Mutations in a nanobody modelled against an Armatimonadota metal-dependent hydrolase

The starting design was a 118-residue nanobody (VHH), modelled against a patch of helices and loops on a metal-dependent hydrolase from Armatimonadota. The target sequence may represent one domain of that protein. All structures and outcomes described here were computed by structure prediction, and binding was never measured.

Target sequence: MMVSVHAAVGAGVGARAKRPGAALAAGVISHLLCDLAPHRDYALPIEAPLALAVFLYLVGRYGPRSPQFWGAVGAVLPDAENALVIAGAFPQEKTIFPTHNEAAPWFLGHGRKVRSPLPQIILAALALWLAEKGRAM

Starting nanobody sequence: QVQLQESGGGLVQAGGSLRLSCAASAANFKIYNMGWYRQAPGKERAAAAAALPSGRTYAADSVKGRFTISRDNAKNTVYLQMNSLKPEDTAVYYCAAGLFYHHYFDYWGQGTQVTVSS

In silico complex, binder last:
């Protein structure tokens, strides 16, 4: 799923956590589930600015110590191994996240491509609404 | 921004062999999943084989043991070695590429015709 959508979903699912570690763990779990859902991805020149915008919003709205921010960090953290592969600093065959390496015996699958980004945009909007509701609670 | 060009298609007798090549224009070829798809007349396009950046390969059950995909990252090229060809292998063969972390193919070649005569 798009990195920006992972961040938004992580913020939403992390918002109710009482501790930063719980928010981060919820984010990591959300990454797994989002990767299994049907979705569309884009190349880095599109995804990187969108992800940055979401993180700037979360820091500005909730602060860097918020469960929303830590949830978002957890949700994008699994993509760090893919980023290292892209940079040439890590071999693809050593990636370990269950939705990232088809060669691994623990591979669970990955969601199929859909043509429209609209389902992801709607999911991100709902997740950010949930992130705000968690603040009010 | 990946362009793919297939070559090596043609007419071959049943039981024969053919080697397809696909040249890719990609800045970082080694991070792409590469694949071969085929479309027989009146049928939907179907996966034949795939090669991941890890070196792992896949082949469809209908071609397993007969077709071998390989890649040369130094030459930005992927190959399909087709052995023991059957008339049902007659199709247009397409090269495909997608970033490995997308887990689907974004870029497609124009296709090369393979015809297997009985």
């Amino acid at each position: 799923m798009m990195v920006s959508v992972h961040a938004a979903v992580g913020a939403g699912v992390g918002a109710r956590a009482k501790r930063p570690g719980a928010a981060l763990a919820a984010g990591v779990i959300s990454h797994l589930l989002c990767d299994l859902a049907p979705h569309r991805d884009y190349a880095l020149p599109i995804e990187a600015p969108l992800a940055l915008a979401v993180f700037l919003y979360l820091v500005g709205r909730y602060g860097p110590r918020s469960p929303q921010f830590w949830g978002a960090v957890g949700a994008v953290l699994p993509d760090a191994e893919n980023a290292l592969v892209i940079a040439g600093a890590f071999p693809q065959e050593k990636t370990i996240f269950p939705t990232h390496n088809e060669a691994a015996p623990w591979f669970l699958g990955h969601g199929r491509k859909v043509r429209s980004p609209l389902p992801q945009i709607i999911l991100a909007a709902l997740a950010l609404w949930l992130a705000e509701k968690g603040r009010a609670m | 921004q990946v362009q793919l060009q297939e070559s090596g298609g043609g007419l071959v007798q049943a039981g024969g062999s053919l080697r397809l090549s696909c040249a890719a224009s990609a800045a970082n070829f080694k991070i792409y999943n590469m694949g071969w798809y085929r479309q027989a007349p009146g049928k939907e396009r179907a996966a034949a084989a795939a090669a991941l950046p890890s070196g792992r390969t896949y082949a469809a059950d209908s071609v397993k043991g007969r077709f071998t995909i390989s890649r040369d990252n130094a030459k930005n090229t992927v190959y399909l070695q087709m052995n023991s060809l059957k008339p049902e292998d007659t199709a247009v063969y397409y090269c495909a590429a997608g970033l490995f972390y997308h887990h689907y193919f974004d870029y497609w070649g124009q296709g090369t015709q393979v015809t297997v005569s009985s």

Residues are numbered sequentially along each chain, without an antibody numbering scheme.

CDR3 supplied most of the starting interface. Its Phe100 lay against target helix residues Asn82, Val85, Ile86 and Gln92, with Tyr101 sharing the Asn82 and Ile86 contacts and Leu99 touching target Ala43. Binder His102, His103 and Tyr104 hydrogen-bonded to the target backbone at Tyr42, Thr99 and Asp41, respectively, and binder Asp106 formed a salt bridge with target Lys113. In CDR1, Ile31 met target Ile86, while Ser54 and Arg56 of CDR2 rested on target Glu93 and Ala103. Each candidate was made by mutating the baseline, meaning the best nanobody up to that point, and was compared with it.

1. P53I, in CDR2, was predicted to improve binding. Proline had only grazed target Gln92, whereas isoleucine packed against it, probably because the branched side chain reached further toward the methylene groups of the glutamine. This candidate became the baseline.

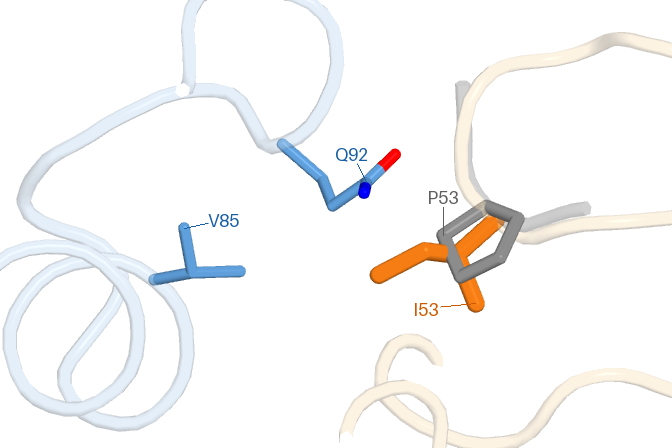
P53I beside target Val85 and Gln92, with the old side chain in gray, the new one in orange and target residues in blue. Only one of the repeated predictions is pictured each time, with dashes for its possible hydrogen bonds; a bond that most other predictions lack is treated as absent in the text.

2. The CDR1 mutation I31G was predicted to diminish binding sharply. Ile31 had made a hydrophobic contact with target Ile86, and the glycine variant could not be placed reliably on the target. Loss of that contact, a more flexible loop, or both may have been responsible. Ile31 was retained.

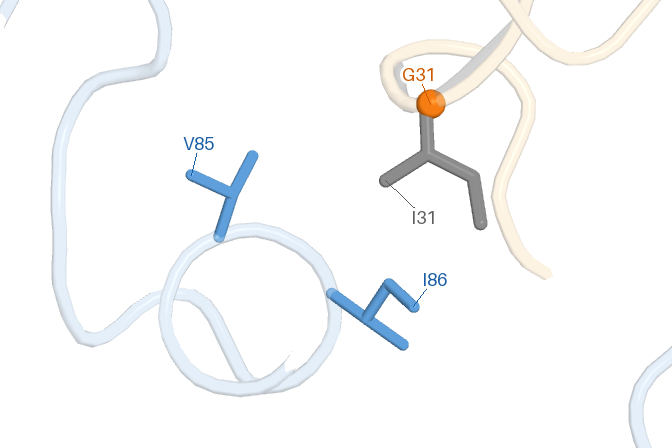
I31G laid onto the baseline pose, with target Val85 and Ile86.

3. Together, L99G and F100Y in CDR3 were predicted to impair binding severely. Leu99 had touched target Ala43, and Phe100 had covered target Asn82, Val85, Ile86 and Gln92. No dependable pose emerged for the candidate, which was discarded. Glycine removed a nonpolar side chain and tyrosine added a hydroxyl at a partly hydrophobic site, so either could have contributed.

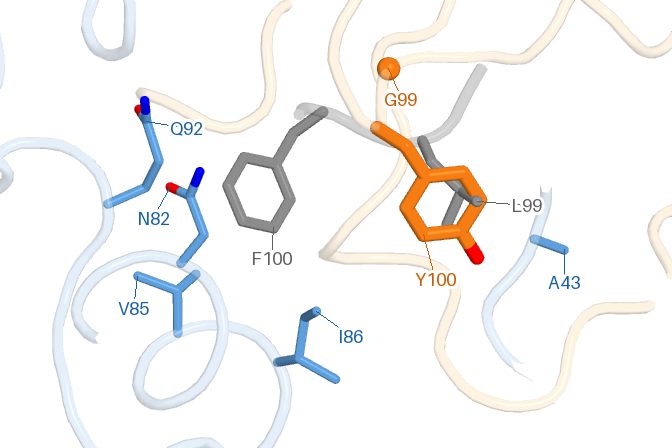
L99G and F100Y superimposed on the baseline pose, with target Ala43, Asn82, Val85, Ile86 and Gln92.

4. D106W, late in CDR3, was predicted to diminish binding greatly. Asp106 only brushed target Lys113 in this baseline, yet its replacement left the binding mode uncertain. An acid near the lysine may have mattered even without close contact, or the bulky indole may have disturbed CDR3. The baseline was unchanged.

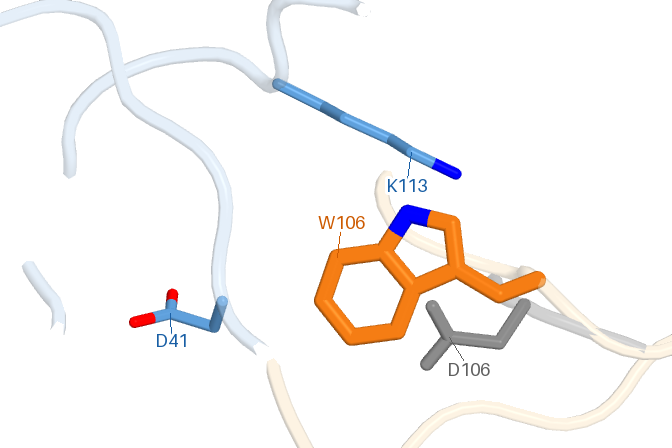
D106W laid onto the baseline pose, with target Lys113.

5. The CDR2 pair L52F and S54N was predicted to leave binding about the same. Leu52 had rested on target Glu102, but phenylalanine found no stable partner. Asn54 kept the serine's contact with target Glu93 and added a hydrogen bond to Gln92, and binder His103 gained packing on target Glu102. Gains and losses may have cancelled, and neither mutation was kept.

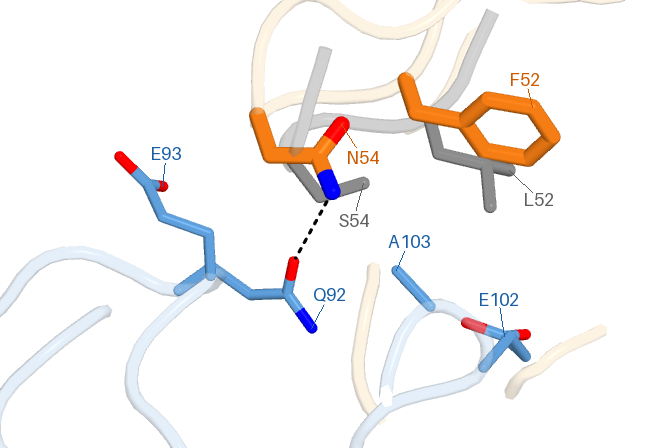
L52F and S54N with target Gln92, Glu93, Glu102 and Ala103.

6. Combining Y101I with H102Q in CDR3 was predicted to impair binding. Ile101 still touched target Asn82 but no longer reached Ile86. Gln102 kept target Asp41 but lost both the packing and the backbone hydrogen bond at Tyr42, and binder His103 lost its bond to target Thr99. The original rings seemed to fit this surface better, although their roles were not separated. Both were retained.

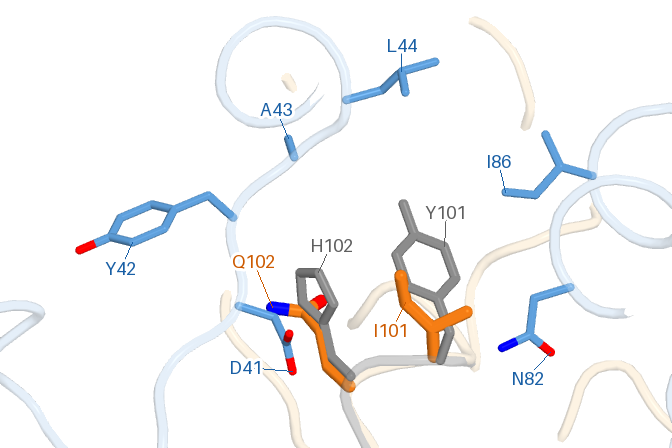
Y101I and H102Q with target Asp41, Tyr42, Asn82 and Ile86.

7. A candidate carrying I53P in CDR2 and G98E in CDR3 was predicted to diminish binding markedly. It gave up the isoleucine that packed on target Gln92, yielded no trustworthy pose and was dropped. Because the starting design had tolerated Pro53, G98E was the likelier cause of the lost pose. Gly98 had no steady target contact, so a large, charged replacement may have altered the loop itself.

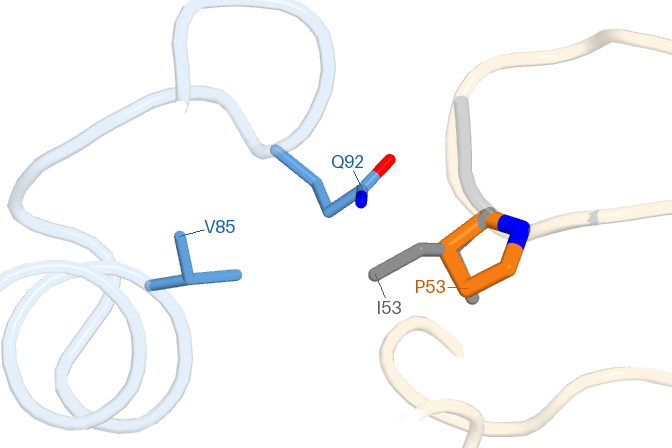
I53P superimposed on the baseline pose, with target Val85 and Gln92.

8. M34V in CDR1, together with D106E in CDR3, was predicted to impair binding. Neither residue at position 34 engaged the target steadily, and glutamate, like aspartate, only skimmed target Lys113. Binder His103 gained packing on target Glu102. The contacts did not explain the decline, and the baseline stood.

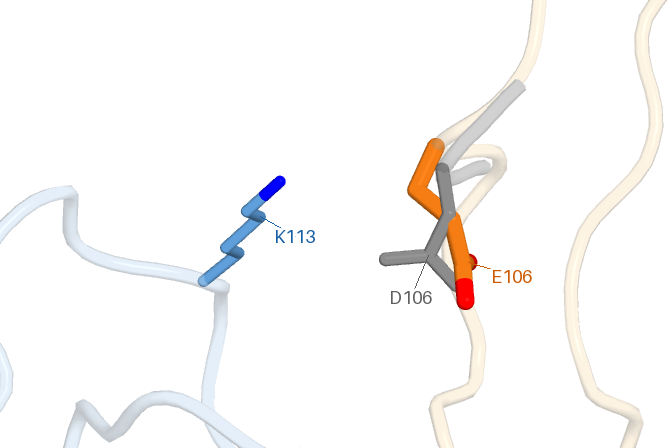
D106E with target Lys113.

9. K30R in CDR1 and Y104W in CDR3 were jointly predicted to boost binding. Lys30 had scarcely reached target Gly88, whereas arginine hydrogen-bonded to the backbone of target Val85 and Ile86, an interaction that suits a guanidinium group near the end of a helix. Tyr104 had bonded to the target Asp41 backbone and leaned on Lys113. Tryptophan gave up that bond but spread across target His39, Arg40, Asp41, Arg112 and Lys113, while binder His102 lost its bond to target Tyr42. This candidate alone could not apportion the gain, and both mutations entered the baseline.

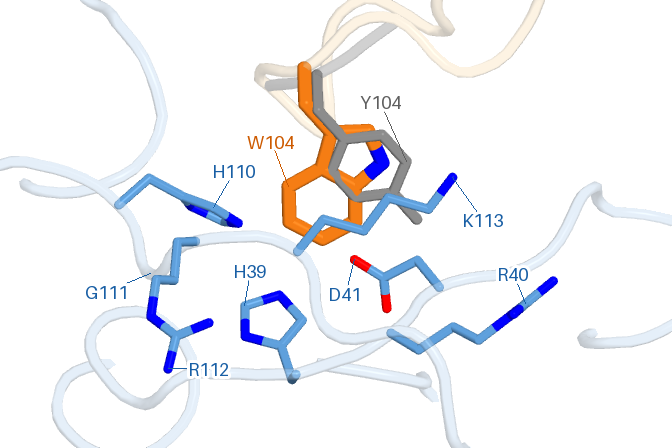
Y104W with target His39, Arg40, Asp41, Arg112 and Lys113.

10. In CDR2, R56L was predicted to improve binding. Arginine had touched only target Ala103. Leucine packed on both Glu102 and Ala103, and binder Leu52 gained contact with the same glutamate. A compact nonpolar side chain apparently suited the aliphatic parts of this loop better than a long cation did, despite the nearby acid. The mutation was carried forward.

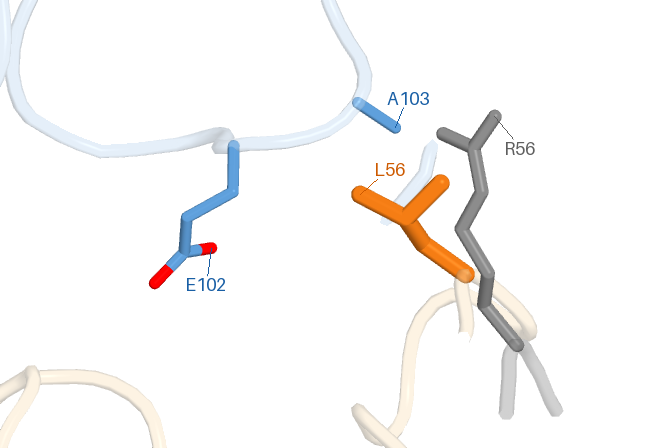
R56L with target Glu102 and Ala103.

11. With the reversion W104Y, predicted binding was essentially unchanged. Tyrosine traded the indole's broad coverage for a hydrogen bond to the target Asp41 backbone, while still packing on Lys113. Either aromatic residue thus appeared adequate, which suggested that K30R had supplied much of the gain in candidate 9. Trp104 stayed in the baseline.

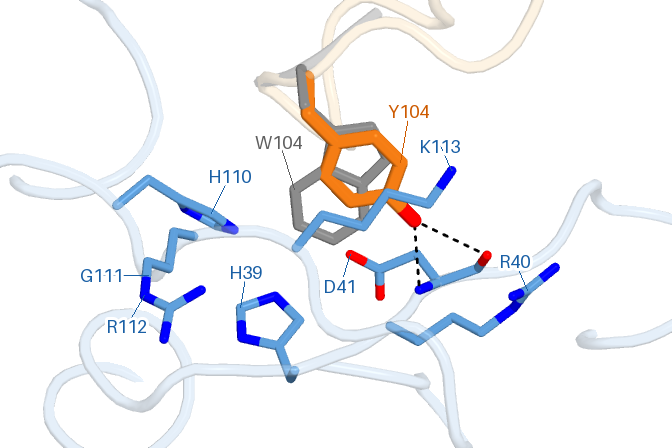
W104Y with target His39, Arg40, Asp41, Arg112 and Lys113.

12. H103S, in CDR3, was predicted to impair binding severely. Histidine had hydrogen-bonded to target Glu102 and the Thr99 backbone while packing against His100 and His110. Of these, serine kept only His110, and it bonded to the target Gly111 backbone instead. Binder Leu56 and Tyr101 lost contact with target Ala103 and Asn82, respectively, although binder Asn28 gained a bond to the target Ile86 backbone. These distant changes suggested that the imidazole helped seat the whole nanobody, and His103 was retained.

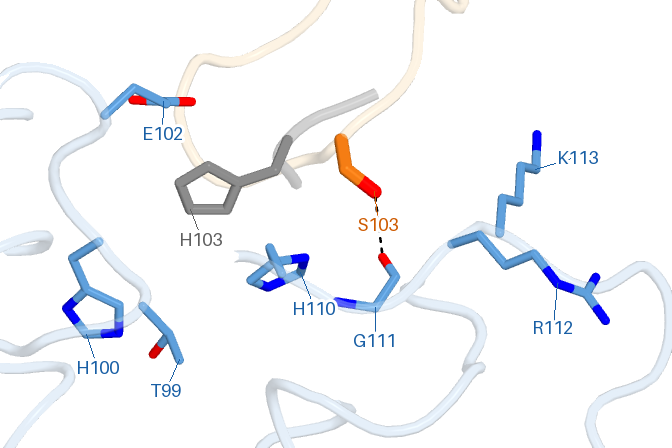
H103S with target Thr99, His100, Glu102, His110 and Gly111.

13. Pairing L56R with D106E was predicted to diminish binding. Arg56 kept target Ala103 but lost Glu102. Asp106 formed a salt bridge with target Lys113 in this baseline, whereas the longer glutamate made only marginal contact. Binder His103 gained packing on target Glu102. The result agreed with candidates 8 and 10 without revealing each mutation's share, and neither was adopted.

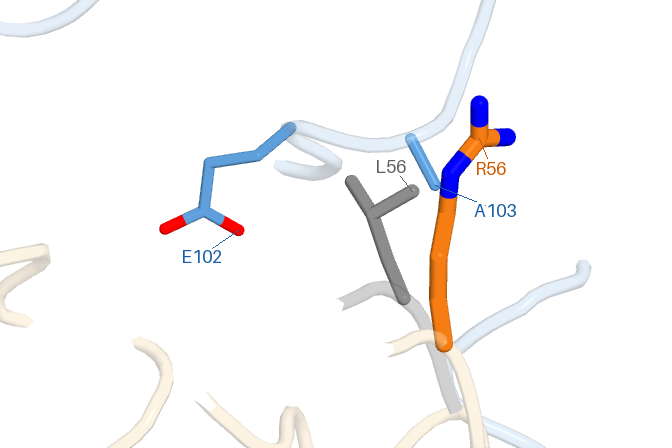
L56R with target Glu102 and Ala103.

14. The CDR2 mutation L52H was predicted to impair binding. Histidine replaced leucine's packing on target Glu102 with a hydrogen bond and also touched target Gln92. Binder His103 gained packing on that glutamate, but binder Leu56 lost it. The new polar bond may not have repaid the cost of shedding water and disrupting the leucine contacts. Leu52 was kept.

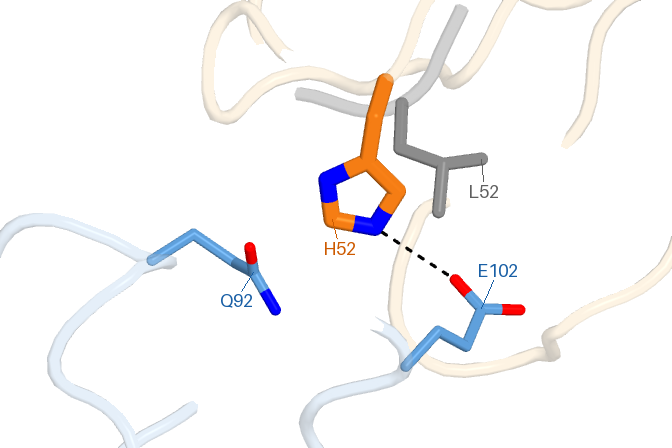
L52H with target Gln92 and Glu102.

15. H102V and W104Q, both in CDR3, were predicted to diminish binding. Valine held target Asp41 but lost Tyr42, and glutamine kept only target Lys113 from the tryptophan's footprint. Binder Tyr101 exchanged target Asn82 for Ala43 and a backbone bond to Leu44, and binder His103 lost its bond to target Thr99. Removing both rings probably let the loop settle differently. The candidate was set aside.

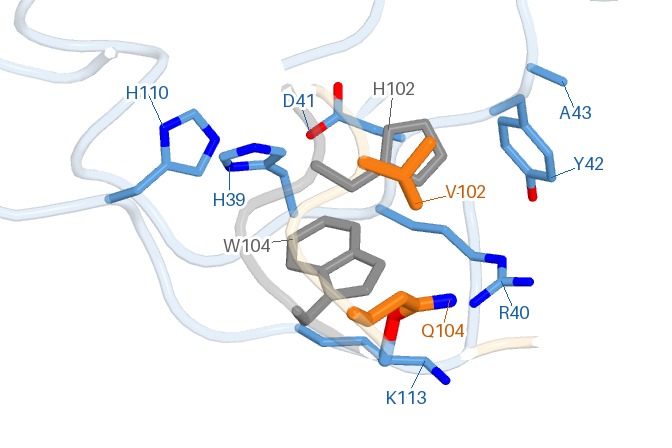
H102V and W104Q with target His39, Arg40, Asp41, Tyr42 and Lys113.

16. S54A, in CDR2, was predicted to impair binding. Alanine still touched target Glu93, while binder Leu56 lost packing on target Glu102 and binder His103 gained it. Since the candidate containing Asn54 had been tolerated, a polar group here may have helped position CDR2, although the direct contact gave no explanation. Ser54 was retained.

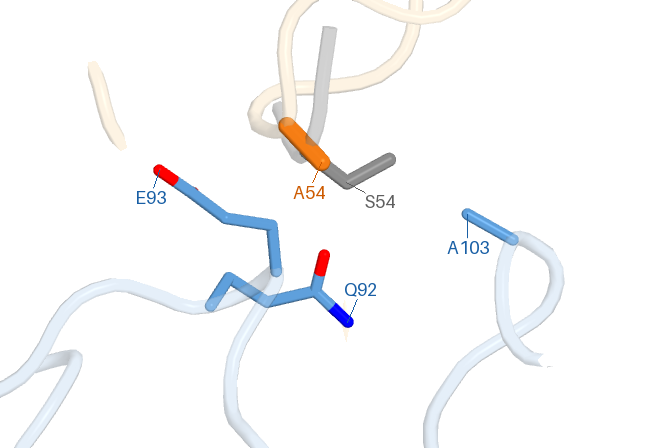
S54A with target Gln92, Glu93 and Ala103.

The best design was candidate 10, which carried K30R, P53I, R56L and Y104W. Together these mutations were predicted to improve binding greatly over the starting design, and the interface was modelled with moderate confidence.

Final nanobody sequence: QVQLQESGGGLVQAGGSLRLSCAASAANFRIYNMGWYRQAPGKERAAAAAALISGLTYAADSVKGRFTISRDNAKNTVYLQMNSLKPEDTAVYYCAAGLFYHHWFDYWGQGTQVTVSS

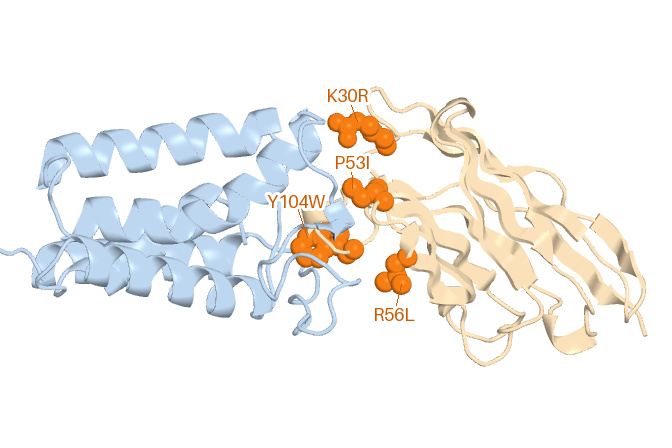
The final complex, with the target in pale blue, the binder in pale orange and side chains that differ from the start as orange spheres.

Overall, the predictions favored a ring-rich CDR3: Phe100 and Tyr101 against the target helix around Asn82 and Ile86, His102 on target Asp41 and Tyr42, His103 bonded to target Thr99 and Glu102, and tryptophan or tyrosine at 104 beside target Lys113. Aspartate was preferred at binder position 106, near the same lysine. In CDR1, they favored Arg30 as a donor to the target backbone and hydrophobic Ile31. In CDR2, they favored aliphatic side chains at 52, 53 and 56, facing target Gln92, Glu102 and Ala103, with a small polar residue at 54. They disfavored binder Gly31, His52, Ala54, Ser103 and Trp106, as well as candidates that carried Glu98 or Glu106, paired Gly99 with Tyr100, or removed pairs of CDR3 rings.